Engineer: The target is a DNA-binding HTH domain-containing protein from an Acidobacteriota bacterium: MRNRLEMIIAEMLEMGIRLPLARKDFEKAYLRLALEKNHGHRLATARSLGIHRNTLKNKLVKHRLSAISGNGKGRVRRAGEADSPRRKN

The starting minibinder is: SPRAENIFKRLKDLENEVIDEIRRAKKSGDIDEKKIAELKEMLVEVVMLIISLAEYVGGNSPEIKKAAEKAIKVLLN

Predicted complex (target, then binder):
């Protein structure tokens, strides 16, 4: 499989096809489907992706996906924990 | 473009073969996590090439969208 993939990559490079443009569209689709799998829960989504919740927040803003993460309040949980998201300017 | 269509077919075939290998590896009685991670990295490469080809030809066909979503669903499991 690796040899076939490398031959295709070489052909696409000869055609002048650039990979950086594809990463943006792929990342958007990946984040959208990850949110769907986690029912819009940002913290659960960030954990399933292996990234910090603030990293996910920034990526959702970048791709204009912030509205999709809906009102998915999951299971009730504990009192007393401050849940202020971290913000960076 | 016959060249782009040929490359797209070969990428779809490769995507399906990688997905099948991931599924077989997950059904093994002795799951090899390193092998699954390597296969998932290859699946990402294949999907990125499919999307790059689609952008190059100026199209966002339903076929290309389906191929990317199929792979992403496997990656998320």
């Amino acid at each position: 499989m690796r040899n076939r993939l490398e031959m295709i990559i070489a052909e696409m490079l000869e055609m002048g096809i650039r990979l950086p443009l594809a990463r943006k569209d792929f990342e958007k689709a990946y984040l959208r489907l990850a949110l769907e799998k986690n029912h819009g829960h940002r913290l659960a989504t960030a954990r399933s992706l292996g990234i910090h919740r603030n990293t996910l927040k920034n990526k959702l803003v970048k791709h204009r996906l912030s509205a999709i993460s809906g009102n998915g309040k999951g299971r009730v949980r504990r009192a007393g924990e401050a849940d202020s998201p971290r913000r960076k300017n | 473009s016959p060249r782009a269509e040929n490359i797209f077919k070969r990428l779809k075939d490769l995507e399906n073969e990688v997905i099948d290998e991931i599924r077989r590896a997950k059904k093994s009685g002795d799951i090899d996590e390193k092998k699954i991670a390597e296969l998932k990295e290859m699946l990402v490469e294949v999907v990125m090439l499919i999307i790059s080809l689609a952008e190059y030809v100026g199209g966002n066909s339903p076929e290309i969208k389906k191929a990317a979503e199929k792979a992403i669903k496997v990656l998320l499991n």

Analyst: All structures and binding effects here are computed rather than measured, and may be mistaken.

Engineer: What do the binder changes E17->F in helix 1 and S52->F in helix 2 do to affinity?

Analyst: The starting binder has no reliable pose, so neither old residue has known contacts. The pair reduces predicted affinity. The pose stays uncertain, leaving no contacts to explain why.

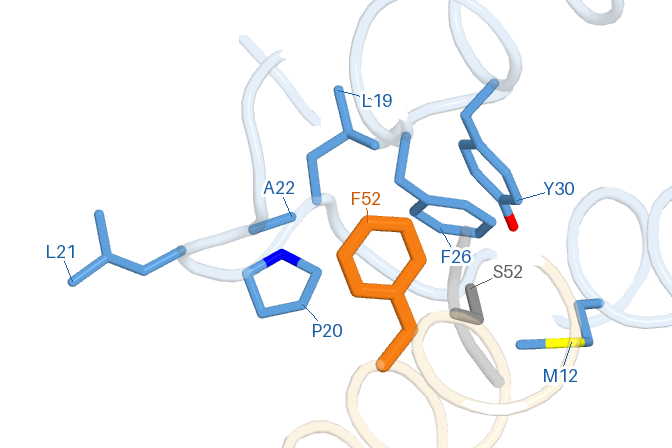
S52->F near target M12, L19, A22 and F26, with the old side chain gray, the new one orange and target residues blue. In every panel, a dashed line is a polar contact in that particular model; only those that persist from model to model count as bonds in the text.

Engineer: Does L14->M, in helix 1 of that unplaced binder, gain or lose affinity?

Analyst: Neither; predicted affinity is conserved. Methionine lies against target M1, R4 and L5, and probably offers much the same hydrophobic bulk as leucine.

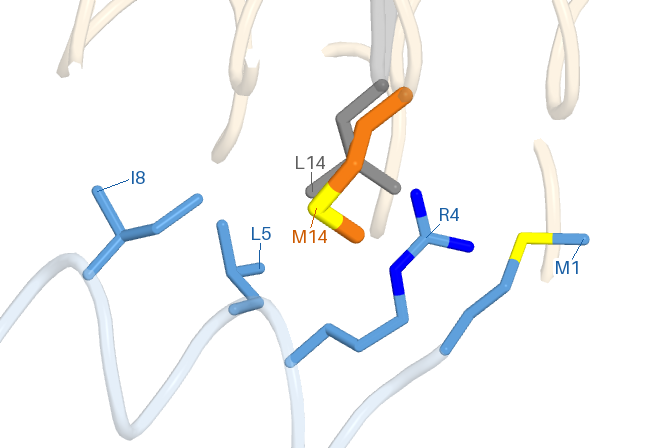
L14->M with target M1, R4, L5 and I8.

Engineer: Would you expect D13->Q, next door and also without known contacts, to help engagement?

Analyst: No, modelled engagement seems unaffected. The negative charge goes, but the binder still has no dependable placement.

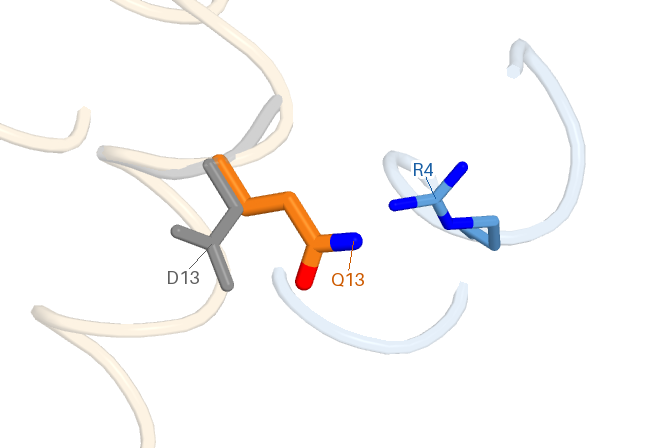
D13->Q with target R4, the old binder laid onto the new pose.

Engineer: Say we put E69->R into helix 3, where the glutamate's partners are unknown. Gain, loss or no real change?

Analyst: No real change is predicted. Arginine rests on target L33 and forms a salt bridge with E36, but also approaches the positive R32. Attraction and repulsion may cancel.

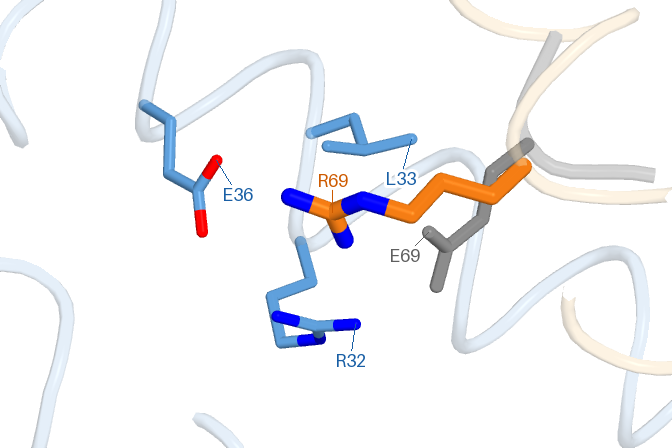
E69->R with target R32, L33 and E36.

Engineer: E45 in helix 2 has no established contacts either. What does E45->I do to affinity?

Analyst: It leaves predicted affinity alone. Isoleucine meets target L5, a reasonable hydrophobic match that brings no evident benefit.

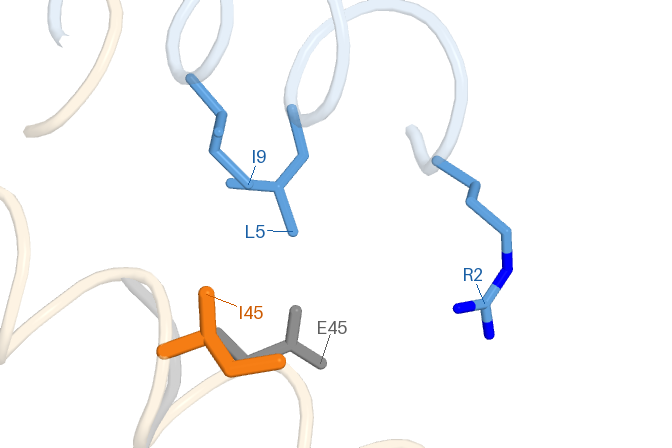
E45->I with target R2, L5 and I9.

Engineer: Does combining R10->W and D13->E, both in helix 1 with no known partners, gain or lose affinity?

Analyst: Neither, in the predictions. Tryptophan leans on target I8, while glutamate only grazes R4. The starting binder remains the running best.

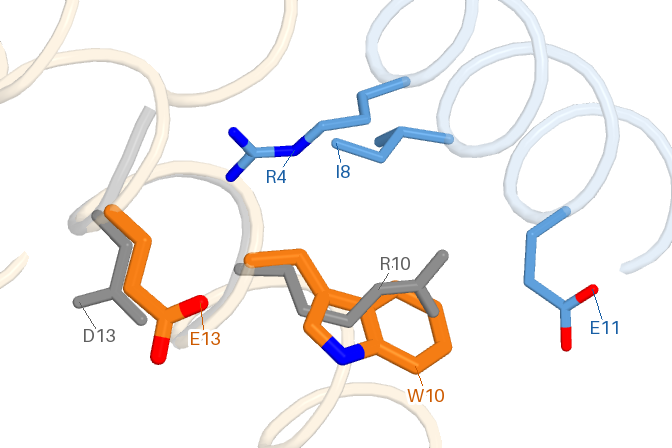
R10->W and D13->E with target R4, I8 and E11.

Engineer: Would you expect D13->S with N77->R, at the binder's C-terminal tip, to help? Neither old residue has a defined contact.

Analyst: Yes, the pair should help, and this design becomes the running best. Serine just brushes target R4, and arginine just brushes K37. Such faint contacts don't explain the predicted gain, and neither change can be credited alone.

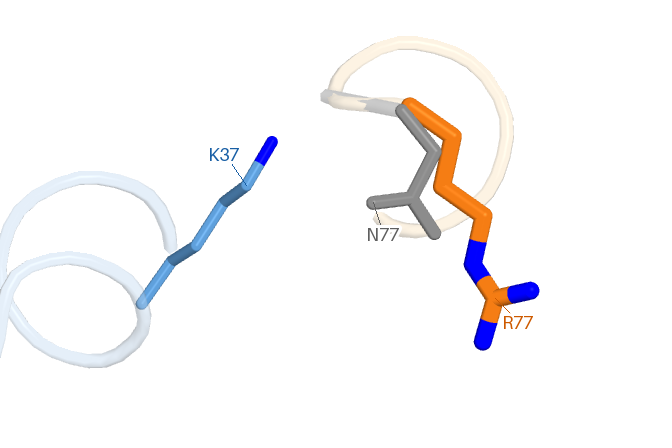
N77->R with target K37.

Engineer: Say we add E17->D and E69->L to that. Gain, loss or no real change?

Analyst: In the running best, E17 forms a salt bridge with target R4, while E69 forms one with R32 and touches L33. The prediction is a loss, and the pose becomes uncertain. Leucine cannot pair with arginine and aspartate has less reach, though the two effects aren't separated here.

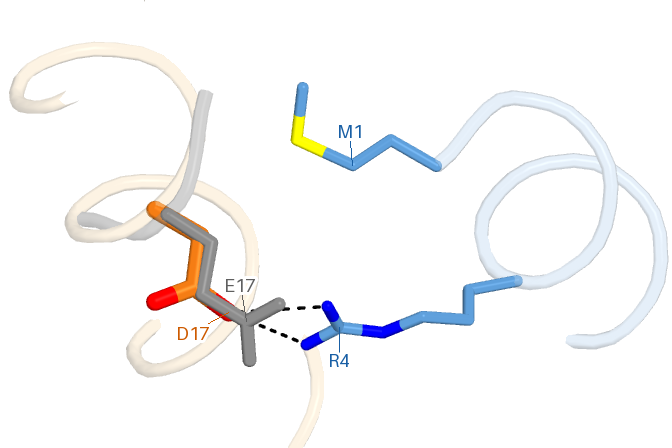
E17->D with target M1 and R4.

Engineer: S52 in helix 2 sits against target L19. What does S52->A do to affinity?

Analyst: It raises predicted affinity, and the change is carried forward. Alanine lightly touches target M12, I17, R18, L19 and A22. That patch is mostly hydrophobic, so shedding a hydroxyl while staying small probably suits it. Alanine also favors helices.

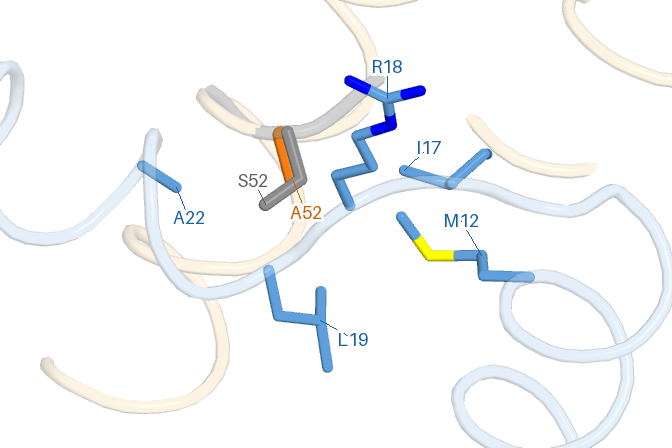
S52->A with target M12, I17, R18, L19 and A22.

Engineer: Does a design with L53->I in helix 2 and L76->I in helix 3 gain or lose affinity?

Analyst: L53 skims target M12 and I17. L76 packs against target Y30, L33 and A34, with a backbone hydrogen bond to K37. The design loses predicted affinity. I76 gives up A34, although the other contacts persist and binder K73 now reaches target L33. Isoleucine branches close to the backbone and may fit less well at either site.

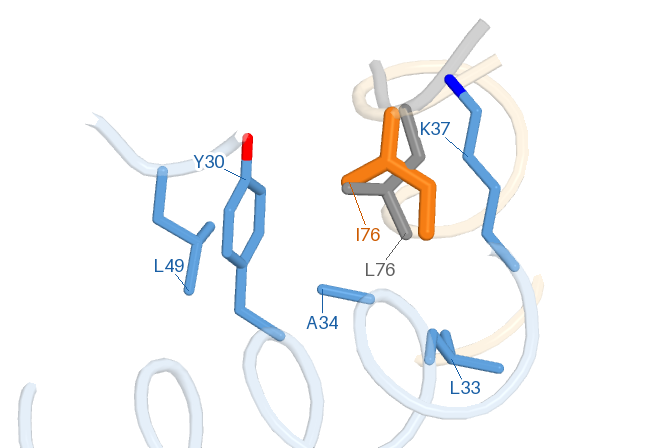
L76->I with target Y30, L33, A34, K37 and L49.

Engineer: Would you expect R10->K together with L53->K to help engagement?

Analyst: R10 lies along target I8 and forms a salt bridge with E11, while L53 has only its light contacts with target M12 and I17. No, the pair should hinder engagement severely, and no reliable pose remains. Lysine at 10 keeps the charge but may pair differently, and lysine at 53 brings charge to a hydrophobic spot. Either could be responsible.

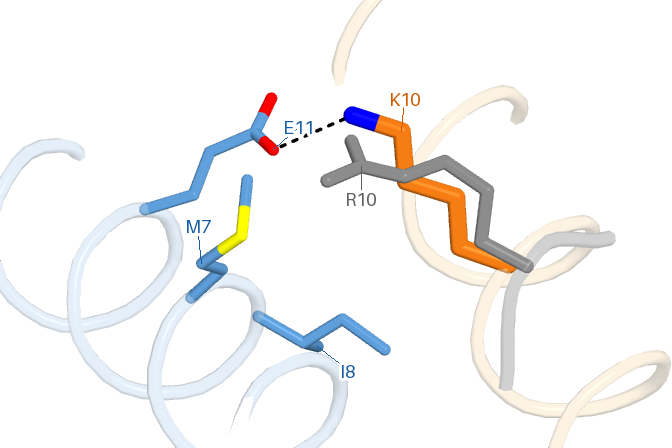
R10->K with target M7, I8 and E11.

Engineer: Say we introduce V47->I and A52->I in helix 2. Valine touches target F26, and alanine borders the patch around target L19. Gain, loss or no real change?

Analyst: A large predicted loss, with no trustworthy pose. Crowding at 52 would fit alanine's gain and the earlier loss involving phenylalanine. However, both bulky residues came with a second change, so V47->I may contribute.

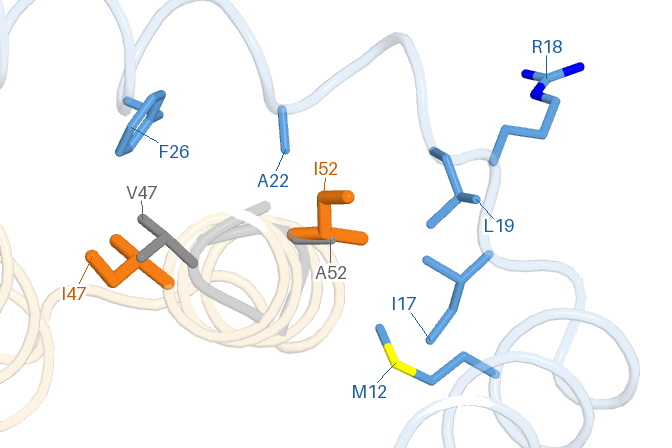
A52->I and V47->I with target M12, I17, L19, A22 and F26.

Engineer: V18 in helix 1 touches target M1, and K65 in helix 3 has no consistent target contact. What do V18->P and K65->E do to affinity?

Analyst: They reduce predicted affinity sharply. Proline still touches target M1, and glutamate finds no steady partner. Contacts shift elsewhere: binder L14 gains target R4, binder E17 gains M1, binder I51 loses D25, and binder L75 trades F26 for Y30. Proline lacks the backbone NH that a helix needs, so distortion is plausible, but the charge reversal could also matter.

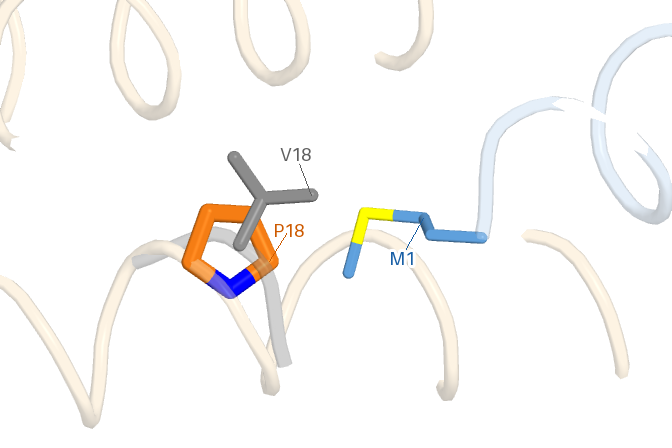
V18->P with target M1.

Engineer: The binder's terminal R77 hardly reaches target K37. Does R77->H gain or lose affinity?

Analyst: Neither; computed affinity holds. Histidine settles more closely against K37, but arginine stays in the running best. This end of the chain seems not to depend on arginine specifically.

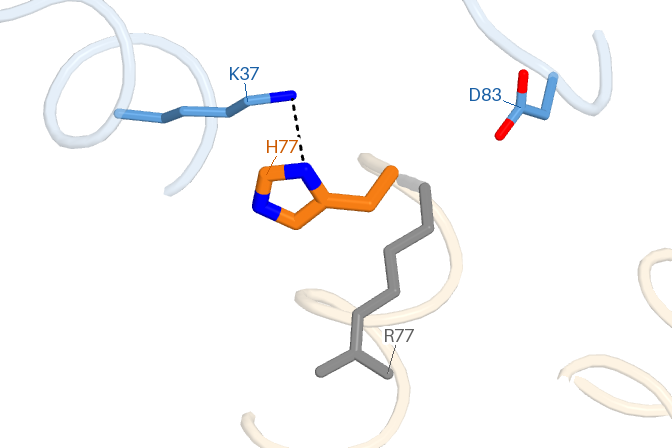
R77->H with target K37 and D83.

Engineer: M48 in helix 2 contacts target A22, R23 and F26. Would you expect M48->I to help?

Analyst: Yes, it should help greatly, and this becomes the running best. Isoleucine keeps the same three partners, while binder E21 gains target M1 and binder E55 gains target A22. A more compact, less flexible hydrophobic side chain may let the whole binder seat more snugly.

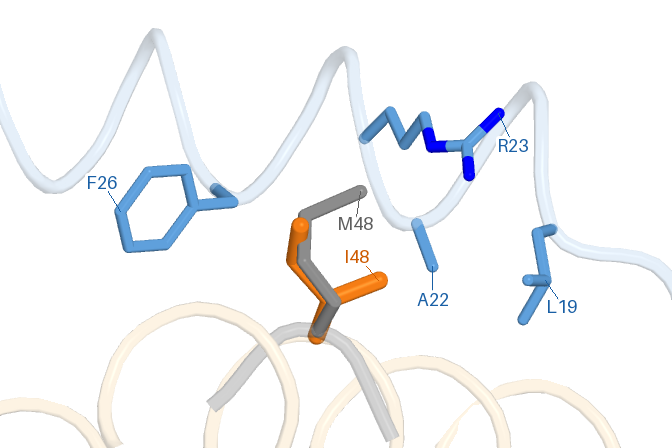
M48->I with target L19, A22, R23 and F26.

Engineer: Say we combine E17->D with I51->F in helix 2. E17 pairs with target R4, and I51 lies against target A22, D25 and F26. Gain, loss or no real change?

Analyst: A predicted loss. Aspartate keeps the salt bridge, and phenylalanine adds target A29 to the existing partners, but binder E55 loses target A22. The ring may be propping the helices apart.

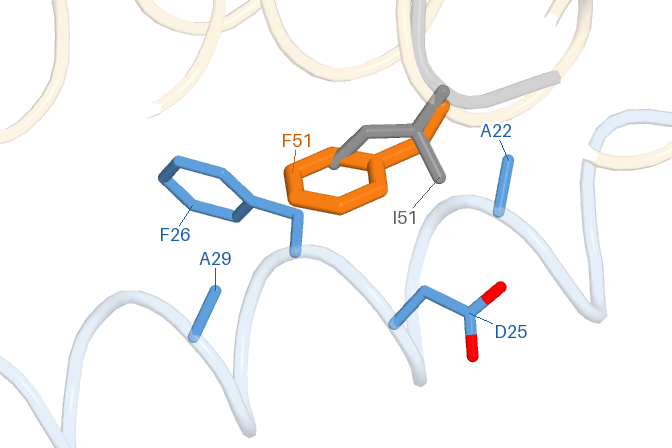
I51->F with target A22, D25, F26 and A29.

Engineer: What does E17->D alone do to affinity, given that glutamate's salt bridge to target R4?

Analyst: It leaves predicted affinity alone, and glutamate is retained. The shorter acid still reaches R4. That points to I51->F as the cause of the previous loss. It also casts suspicion on E69->L in the earlier pair, though that was a different background.

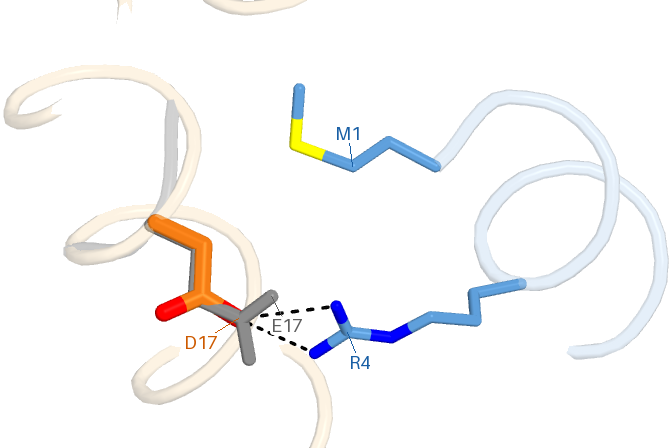
E17->D with target M1 and R4.

Engineer: In helix 1, E5 has no lasting target contact and V18 touches target M1. Does a design with E5->Q and V18->L gain or lose affinity?

Analyst: Neither, as modelled. Glutamine stays unengaged, leucine keeps target M1, and binder V46 picks up target L5. Position 18 appears to accept a larger hydrophobic residue that suits a helix.

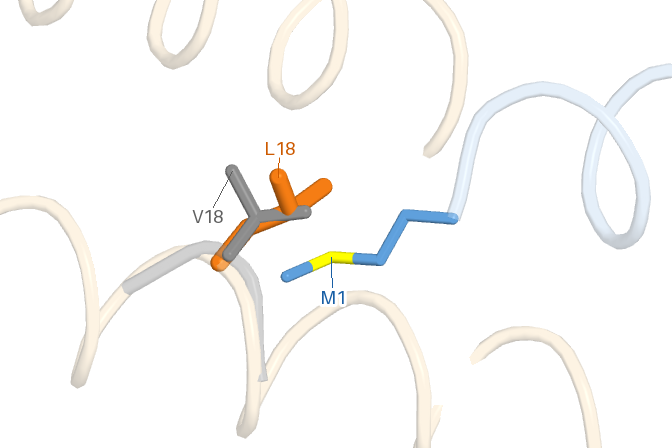
V18->L with target M1.

Engineer: Which design comes out best overall?

Analyst: The one carrying D13->S, M48->I, S52->A and N77->R. It has a confidently modelled interface and far better predicted binding than the start. Its sequence is: SPRAENIFKRLKSLENEVIDEIRRAKKSGDIDEKKIAELKEMLVEVVILIIALAEYVGGNSPEIKKAAEKAIKVLLR

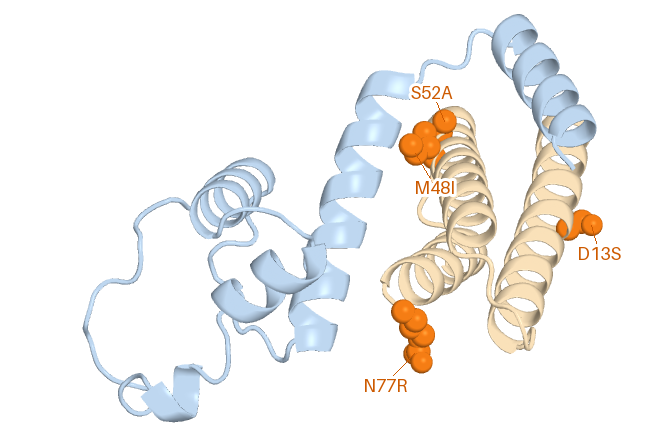
The final complex, with the target pale blue, the binder pale orange and side chains that differ from the start as orange spheres.

Engineer: What does this target want from a binder?

Analyst: The predictions favor closely fitting hydrophobic side chains along helix 2. The clearest preferences are isoleucine at 48 and alanine at 52, both near target A22. Binder V44, V47, I48 and I51 gather around target F26, while binder L49 and Y56 cover the area around target M12 and I17.

On either side, binder I7, L11, L14 and V18 meet the target's N-terminal stretch, and binder I72, L75 and L76 cover the surface from target F26 to A34. Complementary charges complete the model: binder R3 and R10 pair with target E14 and E11, and binder E17, E45 and E69 with target R4, R2 and R32. Either acid serves at 17.

The predictions argue against an aromatic ring at 51. More tentatively, since these came as paired changes, they disfavor bulk at 52, lysine at 53, proline at 18 and isoleucine in place of the leucines at 53 and 76. Here, a good fit seems to matter more than extra contact.